Student: The target is an Rrf2 family transcriptional regulator from Rhodospirillales, possibly just one domain of it: MRVSSKGRYAVAAIVFLAKRGVKTPLSLRQIADFQAISLSYLEQLFSKLRAAGIVKSIRGPGGGYILSRSPNKILISDIISAVEDPIPERKLNKTDTNVLWEALGNQIFGFLRSISVEDICEQRIETTETAVYDNSSSFAIAR

The starting design, our first reference, is a 74-residue minibinder: RSSYESQMKSIFKEIEGFGLPPSTIRMLRRMADAAEKSGNLAAIVFFILSAYSIVDDDDDDDDEEAFLFFLRRL

Predicted complex (target, then binder):
Amino acid sequence: MRVSSKGRYAVAAIVFLAKRGVKTPLSLRQIADFQAISLSYLEQLFSKLRAAGIVKSIRGPGGGYILSRSPNKILISDIISAVEDPIPERKLNKTDTNVLWEALGNQIFGFLRSISVEDICEQRIETTETAVYDNSSSFAIAR
Amino acid sequence: RSSYESQMKSIFKEIEGFGLPPSTIRMLRRMADAAEKSGNLAAIVFFILSAYSIVDDDDDDDDEEAFLFFLRRL
């Protein structure tokens, strides 16, 4: 499986959709305007996302697209798999480059399988400065 | 949840092993720094997706601009 601009825009579109409201349909025009990409390109992406069961269309006035399931059940790897074509024959013969590509690909998709759309919408980068230090009315610094 | 930043850095270290042009490494470093500074998981994900695309295609000039565009939308 490869990653291209299709994957990036698809992830951005799904995150935008999830942040604007899980039950509030957004038209492709609204999404395309936010991402500054052509409506035609976005239609191609959403055709694949709908076929993969990640989004569904809502007909009528105020219609558009919503997520088909909860954001915590949509992994980033699911989105990439839905919109990216299978890897064609490799550009190079079976060389050291192919070994590096396999290792890199495995590491990246391991990472992407661990992340849901909800994780992106709600989660900051984990650090020692997270909400654990802010879970009470006092910041530890006062003491 | 051992740190998405740590995973990003590990992946970037792997990418540095591909013998990319120094200008490409500098570009990827700027993008990684921007993702880290943002404090946002989406930025890390977008960096990883962009970096892999760059390594695969020997990239065009627009990938950093596209990445920064997405970052500003977060």
């Amino acid at each position: 499986m490869r990653v291209s601009s299709k994957g990036r825009y698809a992830v951005a579109a799904i995150v935008f959709l999830a942040k604007r409201g899980v039950k509030t349909p957004l038209s492709l025009r609204q999404i395309a305007d936010f991402q500054a990409i052509s409506l035609s390109y976005l239609e191609q992406l959403f055709s694949k996302l709908r076929a993969a069961g990640i989004v569904k269309s809502i007909r009528g006035p105020g219609g558009g697209y919503i997520l088909s399931r909860s954001p915590n059940k949509i992994l980033i790897s699911d989105i990439i798999s839905a919109v990216e074509d299978p890897i064609p024959e490799r550009k190079l013969n079976k060389t050291d480059t192919n070994v590096l590509w396999e290792a890199l690909g495995n590491q990246i998709f391991g990472f992407l399988r661990s992340i849901s759309v909800e994780d992106i919408c709600e989660q900051r980068i984990e650090t020692t400065e997270t909400a654990v230090y802010d879970n009470s009315s006092s910041f530890a610094i006062a003491r | 949840r051992s740190s998405y930043e740590s995973q990003m850095k590990s992946i970037f270290k792997e990418i540095e092993g591909f013998g990319l042009p120094p200008s490409t490494i500098r570009m990827l470093r700027r993008m990684a720094d921007a993702a880290e500074k943002s404090g946002n998981l989406a930025a890390i994900v977008f960096f990883i997706l962009s970096a892999y695309s760059i390594v695969d295609d020997d990239d065009d000039d627009d990938d950093e601009e596209a990445f920064l565009f997405f970052l500003r939308r977060l």

Where do they meet?

Tutor: Binder helices 1 and 3 cover a largely hydrophobic surface that includes target W101, L104, I108, F111 and I115. Helix 3 also reaches target V3, R8 and V11, while helix 4 lies against target Y9, A12, F34 and Q35. Every structure and outcome here is computed, with nothing measured in a laboratory.

Student: What happens with I15F, F18N and F70L together?

Tutor: They are predicted to destabilize the complex severely. In the reference, binder I15 and F18 share target L104, F18 also covers target L100 and W101, and F70 meets target Y9 and A12. Polar asparagine may suit that greasy patch poorly, but the mutant has no reliable placement to inspect.

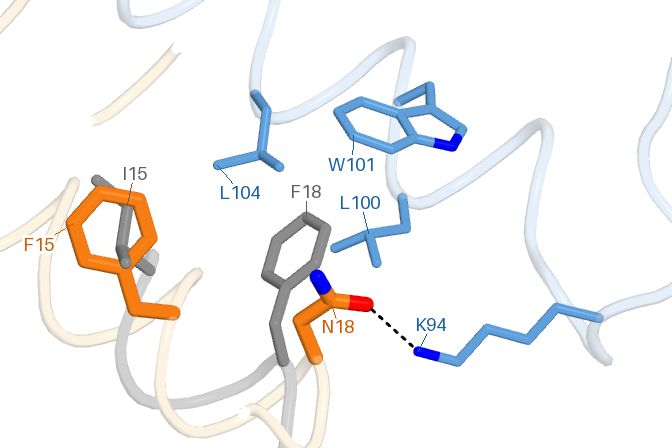
Binder changes F18N and I15F near target L100, W101 and L104, with old side chains gray, new ones orange and target residues blue. Throughout, dashed lines are the polar contacts of just the one model drawn; some don't hold up in repeat predictions, and the text doesn't count them.

Student: And L49I, Y52R and F70S?

Tutor: This mutant is predicted to improve binding and becomes the reference. Binder I49 keeps target V3 and R8, trading V11, I80 and L112 for G7. Binder R52 retains the tyrosine's contacts except target L104. Binder S70 gives up the phenylalanine's packing and hydrogen-bonds to target R8, as binder S50 now does too. Hydroxyl partners for that arginine may help, though no change is tested alone.

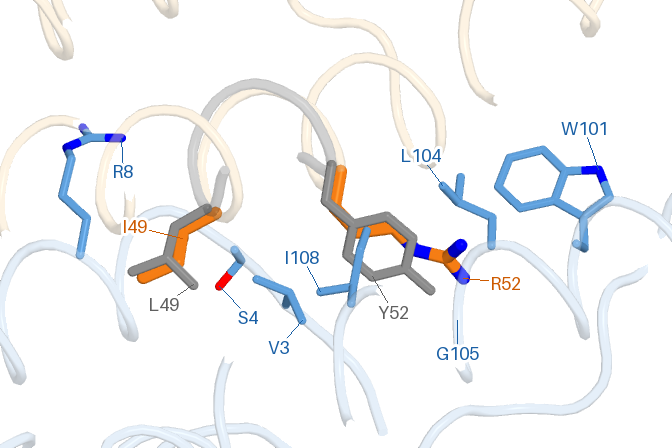
Binder Y52R and L49I beside target V3, R8, W101 and I108.

Student: What about L41K, R52Y and L74N?

Tutor: The prediction is strongly deleterious, with no dependable pose. Binder L41 lay against target I115, D119, I120 and Q123, and a charge may be unwelcome beside those isoleucines. However, binder R52 also reverts to tyrosine, and L74, which had no stable contact, turns polar, so the cause is unresolved.

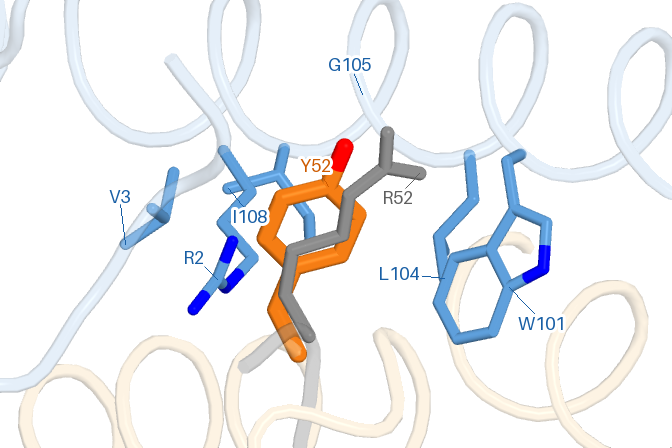
Binder R52Y near target V3, W101 and I108.

Student: How do Q7P, K37Q and R73L fare?

Tutor: They are predicted to impair binding greatly. Binder P7 still touches target F111, but the binder shifts, and its Y4 and I11 lose that ring, perhaps because proline distorts helix 1. Binder L73 rests on target Q35 and cannot make the arginine's hydrogen bond to the backbone of target F34. Binder position 37 has no lasting contact either way.

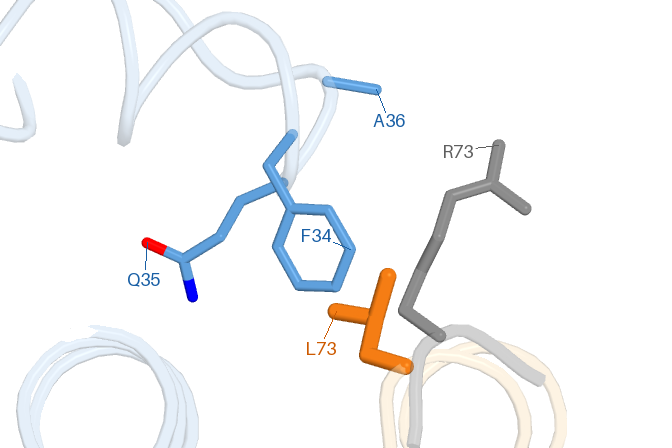
Binder R73L beside target F34, Q35 and A36.

Student: Suppose we make N40H, I44R and R73I.

Tutor: A large destabilization is predicted. Binder I44 packed against target F111, whereas R44 only grazes it. Binder I73 stays on target F34 without the backbone hydrogen bond, and H40 meets target R124 where asparagine brushed Q123. Either the thinner packing or the missing bond could be responsible.

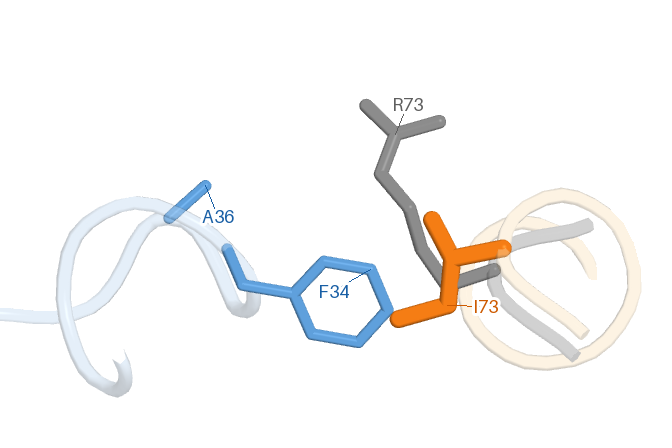
Binder R73I near target F34 and A36.

Student: What does A66E do alone?

Tutor: It is predicted to be neutral. The alanine skims target R8, and the glutamate skims R8 and Y9 without forming a salt bridge. Merely placing an acid near an arginine appears insufficient.

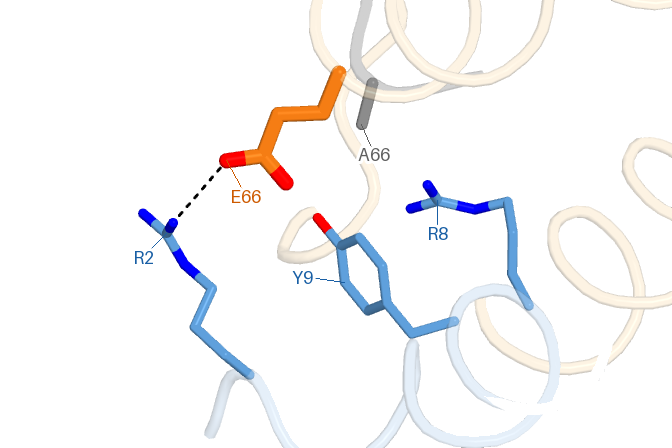
Binder A66E with target R2, R8 and Y9.

Student: And D56T?

Tutor: Predicted binding is essentially unchanged, so the reference stays. Threonine lies against target W101 just as aspartate did. The pose moves, and binder R52 exchanges target V3 and W101 for a salt bridge with target E84, so gains and losses may cancel.

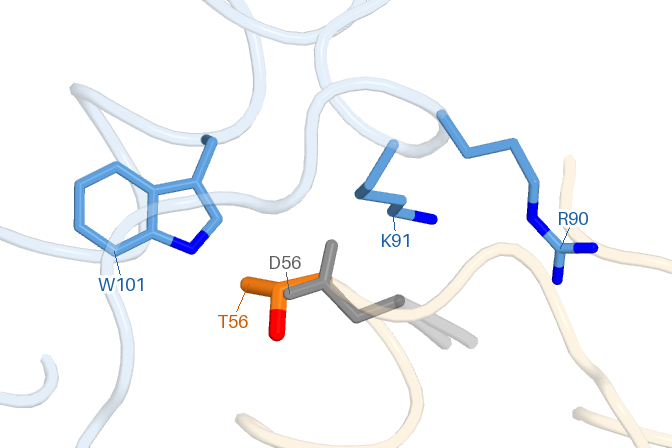
Binder D56T near target R90, K91 and W101.

Student: What comes of K37R, A42R and R52V?

Tutor: Binding is predicted to be heavily impaired. Binder A42 hardly reached target I120; R42 packs there but brings its positive charge near target K19, which may repel it. Binder V52 keeps target V3 and I108 but loses W101, while R37 makes no stable contact. The pose shifts, and the hydrogen bond from binder S50 to target R8 disappears.

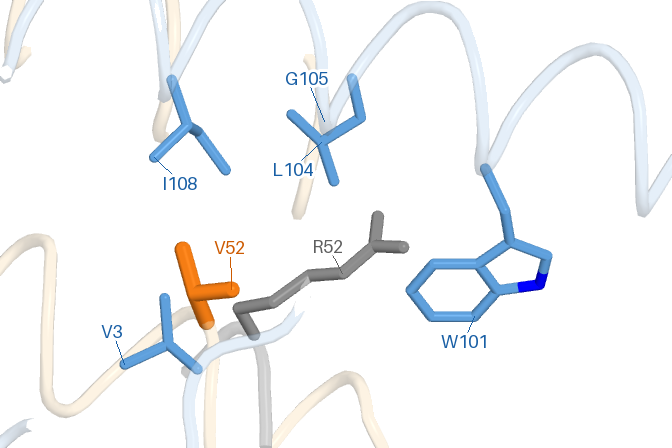
Binder R52V beside target V3, W101 and I108.

Student: How about G39D, L41M and A42E?

Tutor: That combination is predicted to be deleterious. Binder M41 keeps the leucine's partners, and D39 loses the glycine's faint touch on target I125. Binder E42 now presses on target V15 and I120. A charge of either sign may sit badly on that hydrophobic spot, although neither version is tested alone.

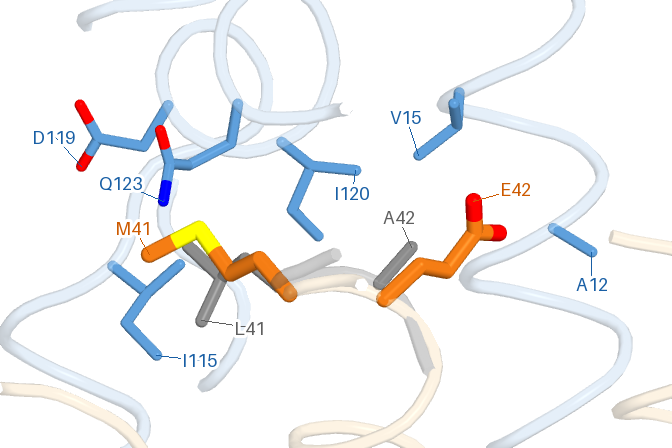
Binder L41M and A42E among target V15, I115, D119 and I120.

Student: Next, Q7A, I11V and S70V?

Tutor: These are predicted to destabilize the complex sharply, leaving no trustworthy pose. Binder Q7 and I11 both covered target F111, with I11 also reaching target Q107 and I108, so shorter side chains may leave a gap. Valine also lacks the hydroxyl that binder S70 offered target R8.

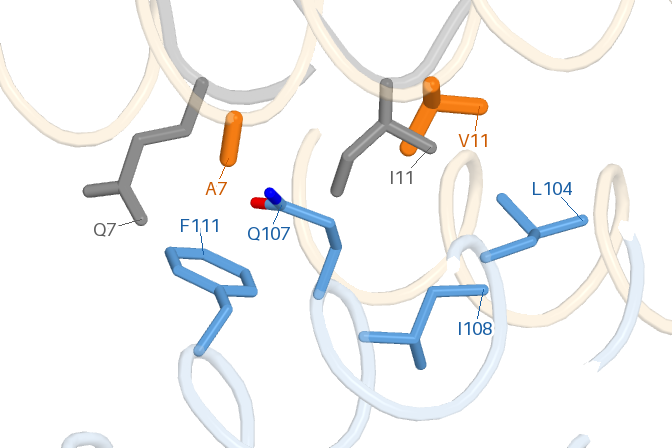
Binder I11V and Q7A near target Q107, I108 and F111.

Student: What of F46M, D56I and A66E?

Tutor: Together they are predicted to be beneficial, and all carry forward into the new reference. Binder M46 keeps the phenylalanine's partners, target R8, V11 and A12. Binder position 56 moves from target W101 to L104, a natural neighbour for isoleucine, and E66 now hydrogen-bonds to target Y9. The pose shifts, bringing binder V45 onto target I115 and I120, and I48 onto target L112. Since A66E was neutral alone, the gain probably needs at least one of the other changes.

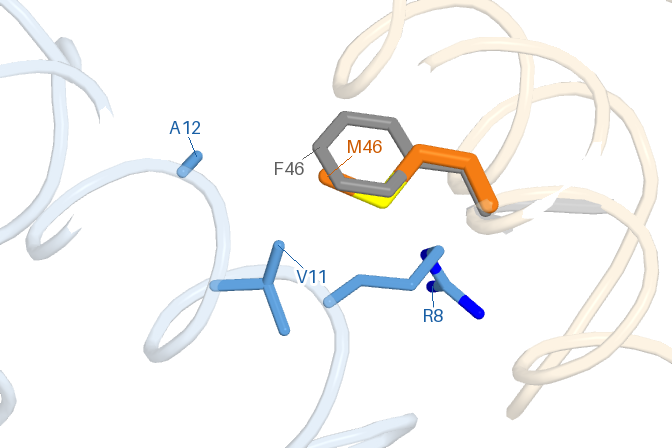
Binder F46M against target R8, V11 and A12.

Student: What is the effect of A34H?

Tutor: It is predicted to stabilize the complex, so this mutant becomes the reference. Neither alanine nor histidine, in binder helix 2, has a lasting target contact. Elsewhere, binder N40 gains a hydrogen bond to target Q123, and binder D63 and E66 form salt bridges with target R2. The effect seems indirect, and the contacts don't reveal how it arises.

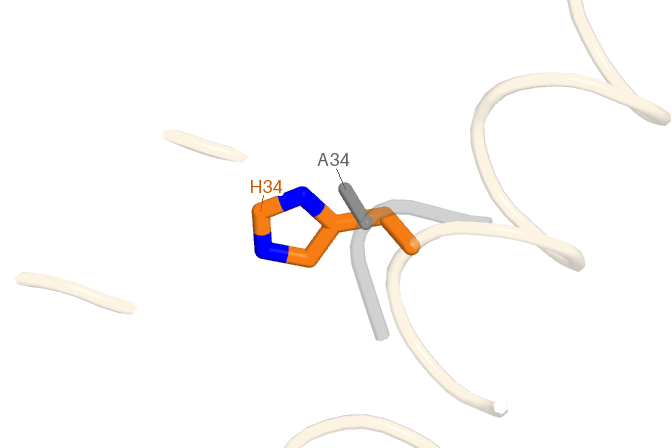
Binder A34H, with no target residue close enough to be drawn.

Student: And I44Y, S53V and D57P?

Tutor: They are predicted to be highly deleterious, and no convincing pose emerges. Binder I44 sat on target F111, S53 brushed target S5, and D57 lay near the like-charged target E84. Tyrosine might crowd the interface, or valine and proline might weaken helix 3, outweighing any relief from removing the acid.

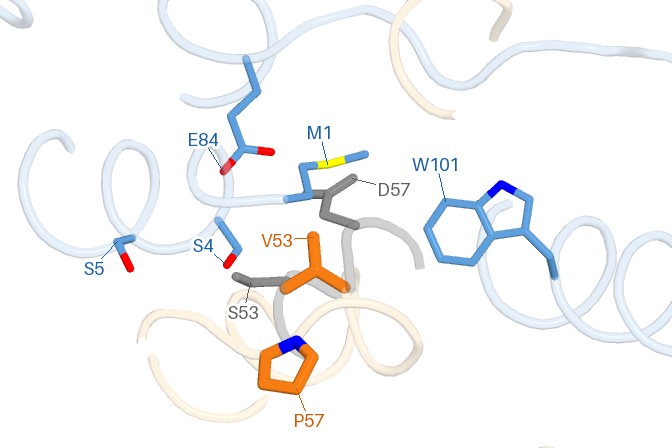
Binder S53V and D57P near target S4, S5 and E84.

Student: Where do Y4I, Q7L and D61V lead?

Tutor: To impaired binding, by the prediction. Binder I4 keeps target F111 but loses the tyrosine's reach to I115. Binder L7 stays on target F111, and V61 adds target S4 to the aspartate's contact with R2. Binder I11 also slips from target Q107 and I108 toward L104, so helix 1 may be less well seated.

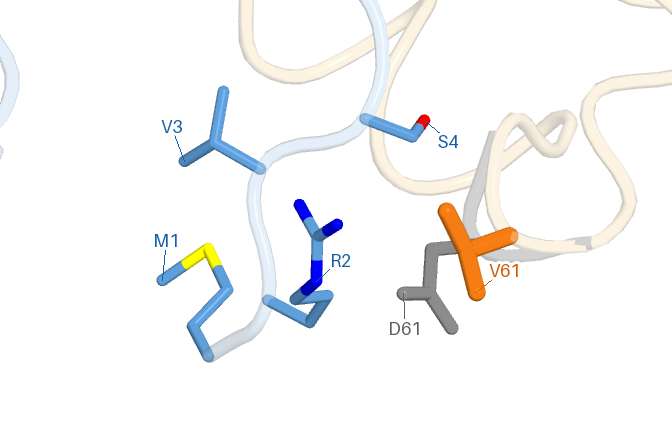
Binder D61V beside target R2, V3 and S4.

Student: What does R52N do by itself?

Tutor: It is predicted to destabilize the complex. In this reference, binder R52 both packs on target I108 and forms a salt bridge with target E84. Asparagine keeps only the packing, and binder I56 loses its contact with target W101. The arginine's length and charge probably both matter here.

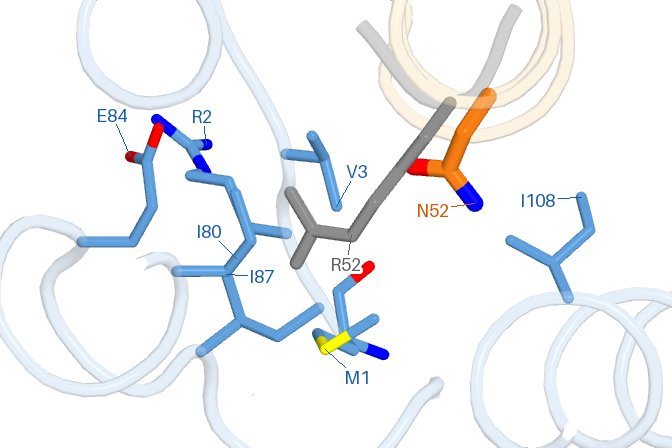
Binder R52N with target E84, I87 and I108.

Student: And Y4V, N40F and R52V?

Tutor: The predicted damage to binding is large. Binder V4 keeps target F111 but loses I115, F40 swaps a hydrogen bond with target Q123 for packing on R124, and V52 keeps target I108 without the E84 salt bridge. The pose shifts, pulling binder I48 and I49 off target L112. The loss at position 52 plausibly contributes, given R52N.

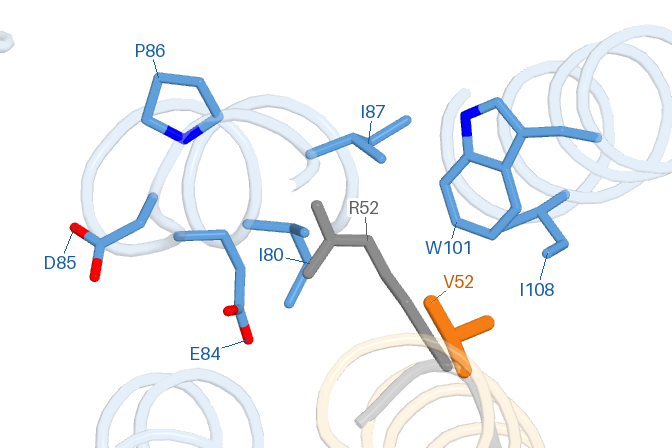
Binder R52V near target E84, I87 and I108.

Student: What happens with S3R, F18L and D61E?

Tutor: They are predicted to be about neutral, and the reference stands. Binder L18 keeps target L100 and W101 but loses L104, while binder L20 joins in on W101, perhaps compensating. Binder E61 leaves target R2 and just grazes S4, and position 3 stays out of steady contact.

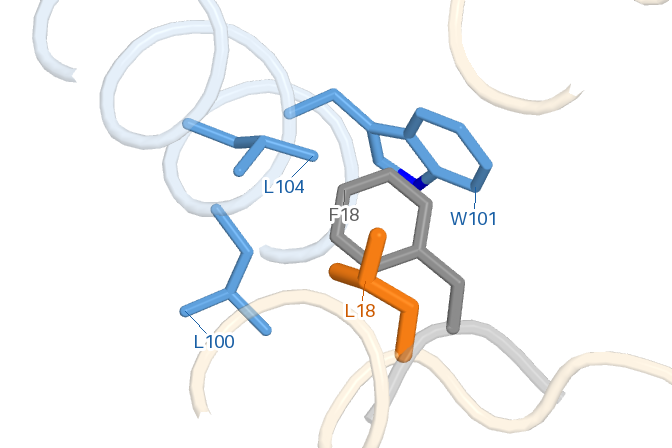
Binder F18L against target L100, W101 and L104.

Student: And N40Q?

Tutor: No appreciable effect on binding is predicted, so it isn't kept. The longer glutamine loses the hydrogen bond to target Q123 and only brushes Q123 and I125. That bond therefore looks dispensable, and is unlikely to explain the gain from A34H.

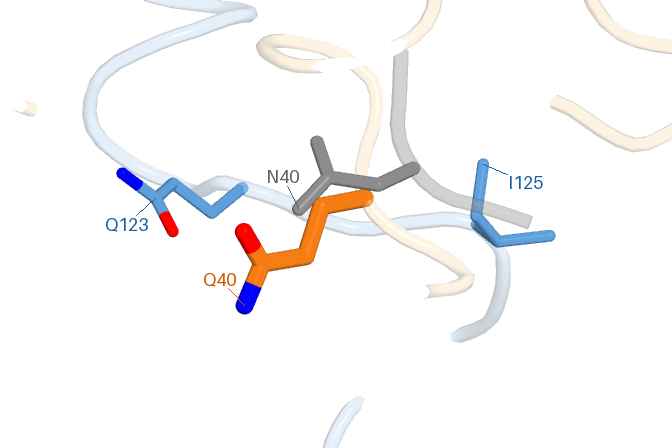
Binder N40Q near target Q123 and I125.

Student: Which design is best overall?

Tutor: The one carrying A34H, F46M, L49I, Y52R, D56I, A66E and F70S. It has a confidently modelled interface and is predicted to bind far better than the start: RSSYESQMKSIFKEIEGFGLPPSTIRMLRRMADHAEKSGNLAAIVMFIISARSIVIDDDDDDDEEEFLFSLRRL

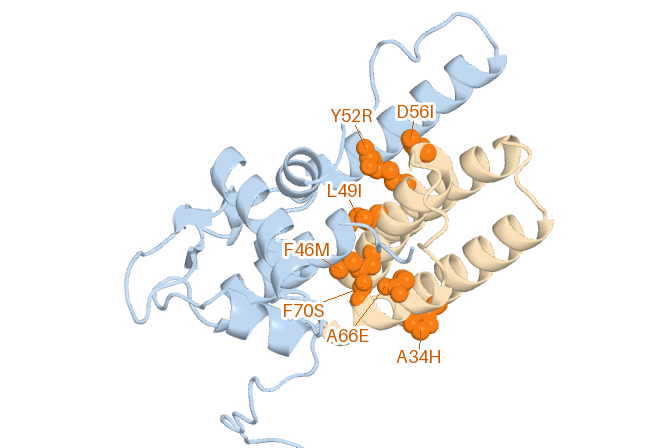
The whole final complex, target pale blue and binder pale orange, with side chains that differ from the start as orange spheres.

Student: So what does this target want from a binder?

Tutor: The predictions favor broad hydrophobic coverage with polar partners along its edge. Binder Y4, Q7, I11, I44 and I48 surround target F111, while L41 and V45 cover target I115. Binder I15, I56 and phenylalanine or leucine at 18 serve the patch around target W101 and L104, and M46 and I49 lie against target R8.

Among polar groups, they favor arginine at binder 52, for target E84 and I108. The best design also offers serines at 50 and 70 to target R8, acids at 62, 63 and 66 to target R8 and R2, and R73 to the backbone of target Q35. Histidine at binder 34 is favored despite making no steady contact.

They disfavor shortening binder 52 and, more tentatively because these changes came in groups, shrinking 4 or 11, putting charges at 41, 42 or 44, replacing R73 with a hydrophobic residue, and introducing proline into the contacting helices.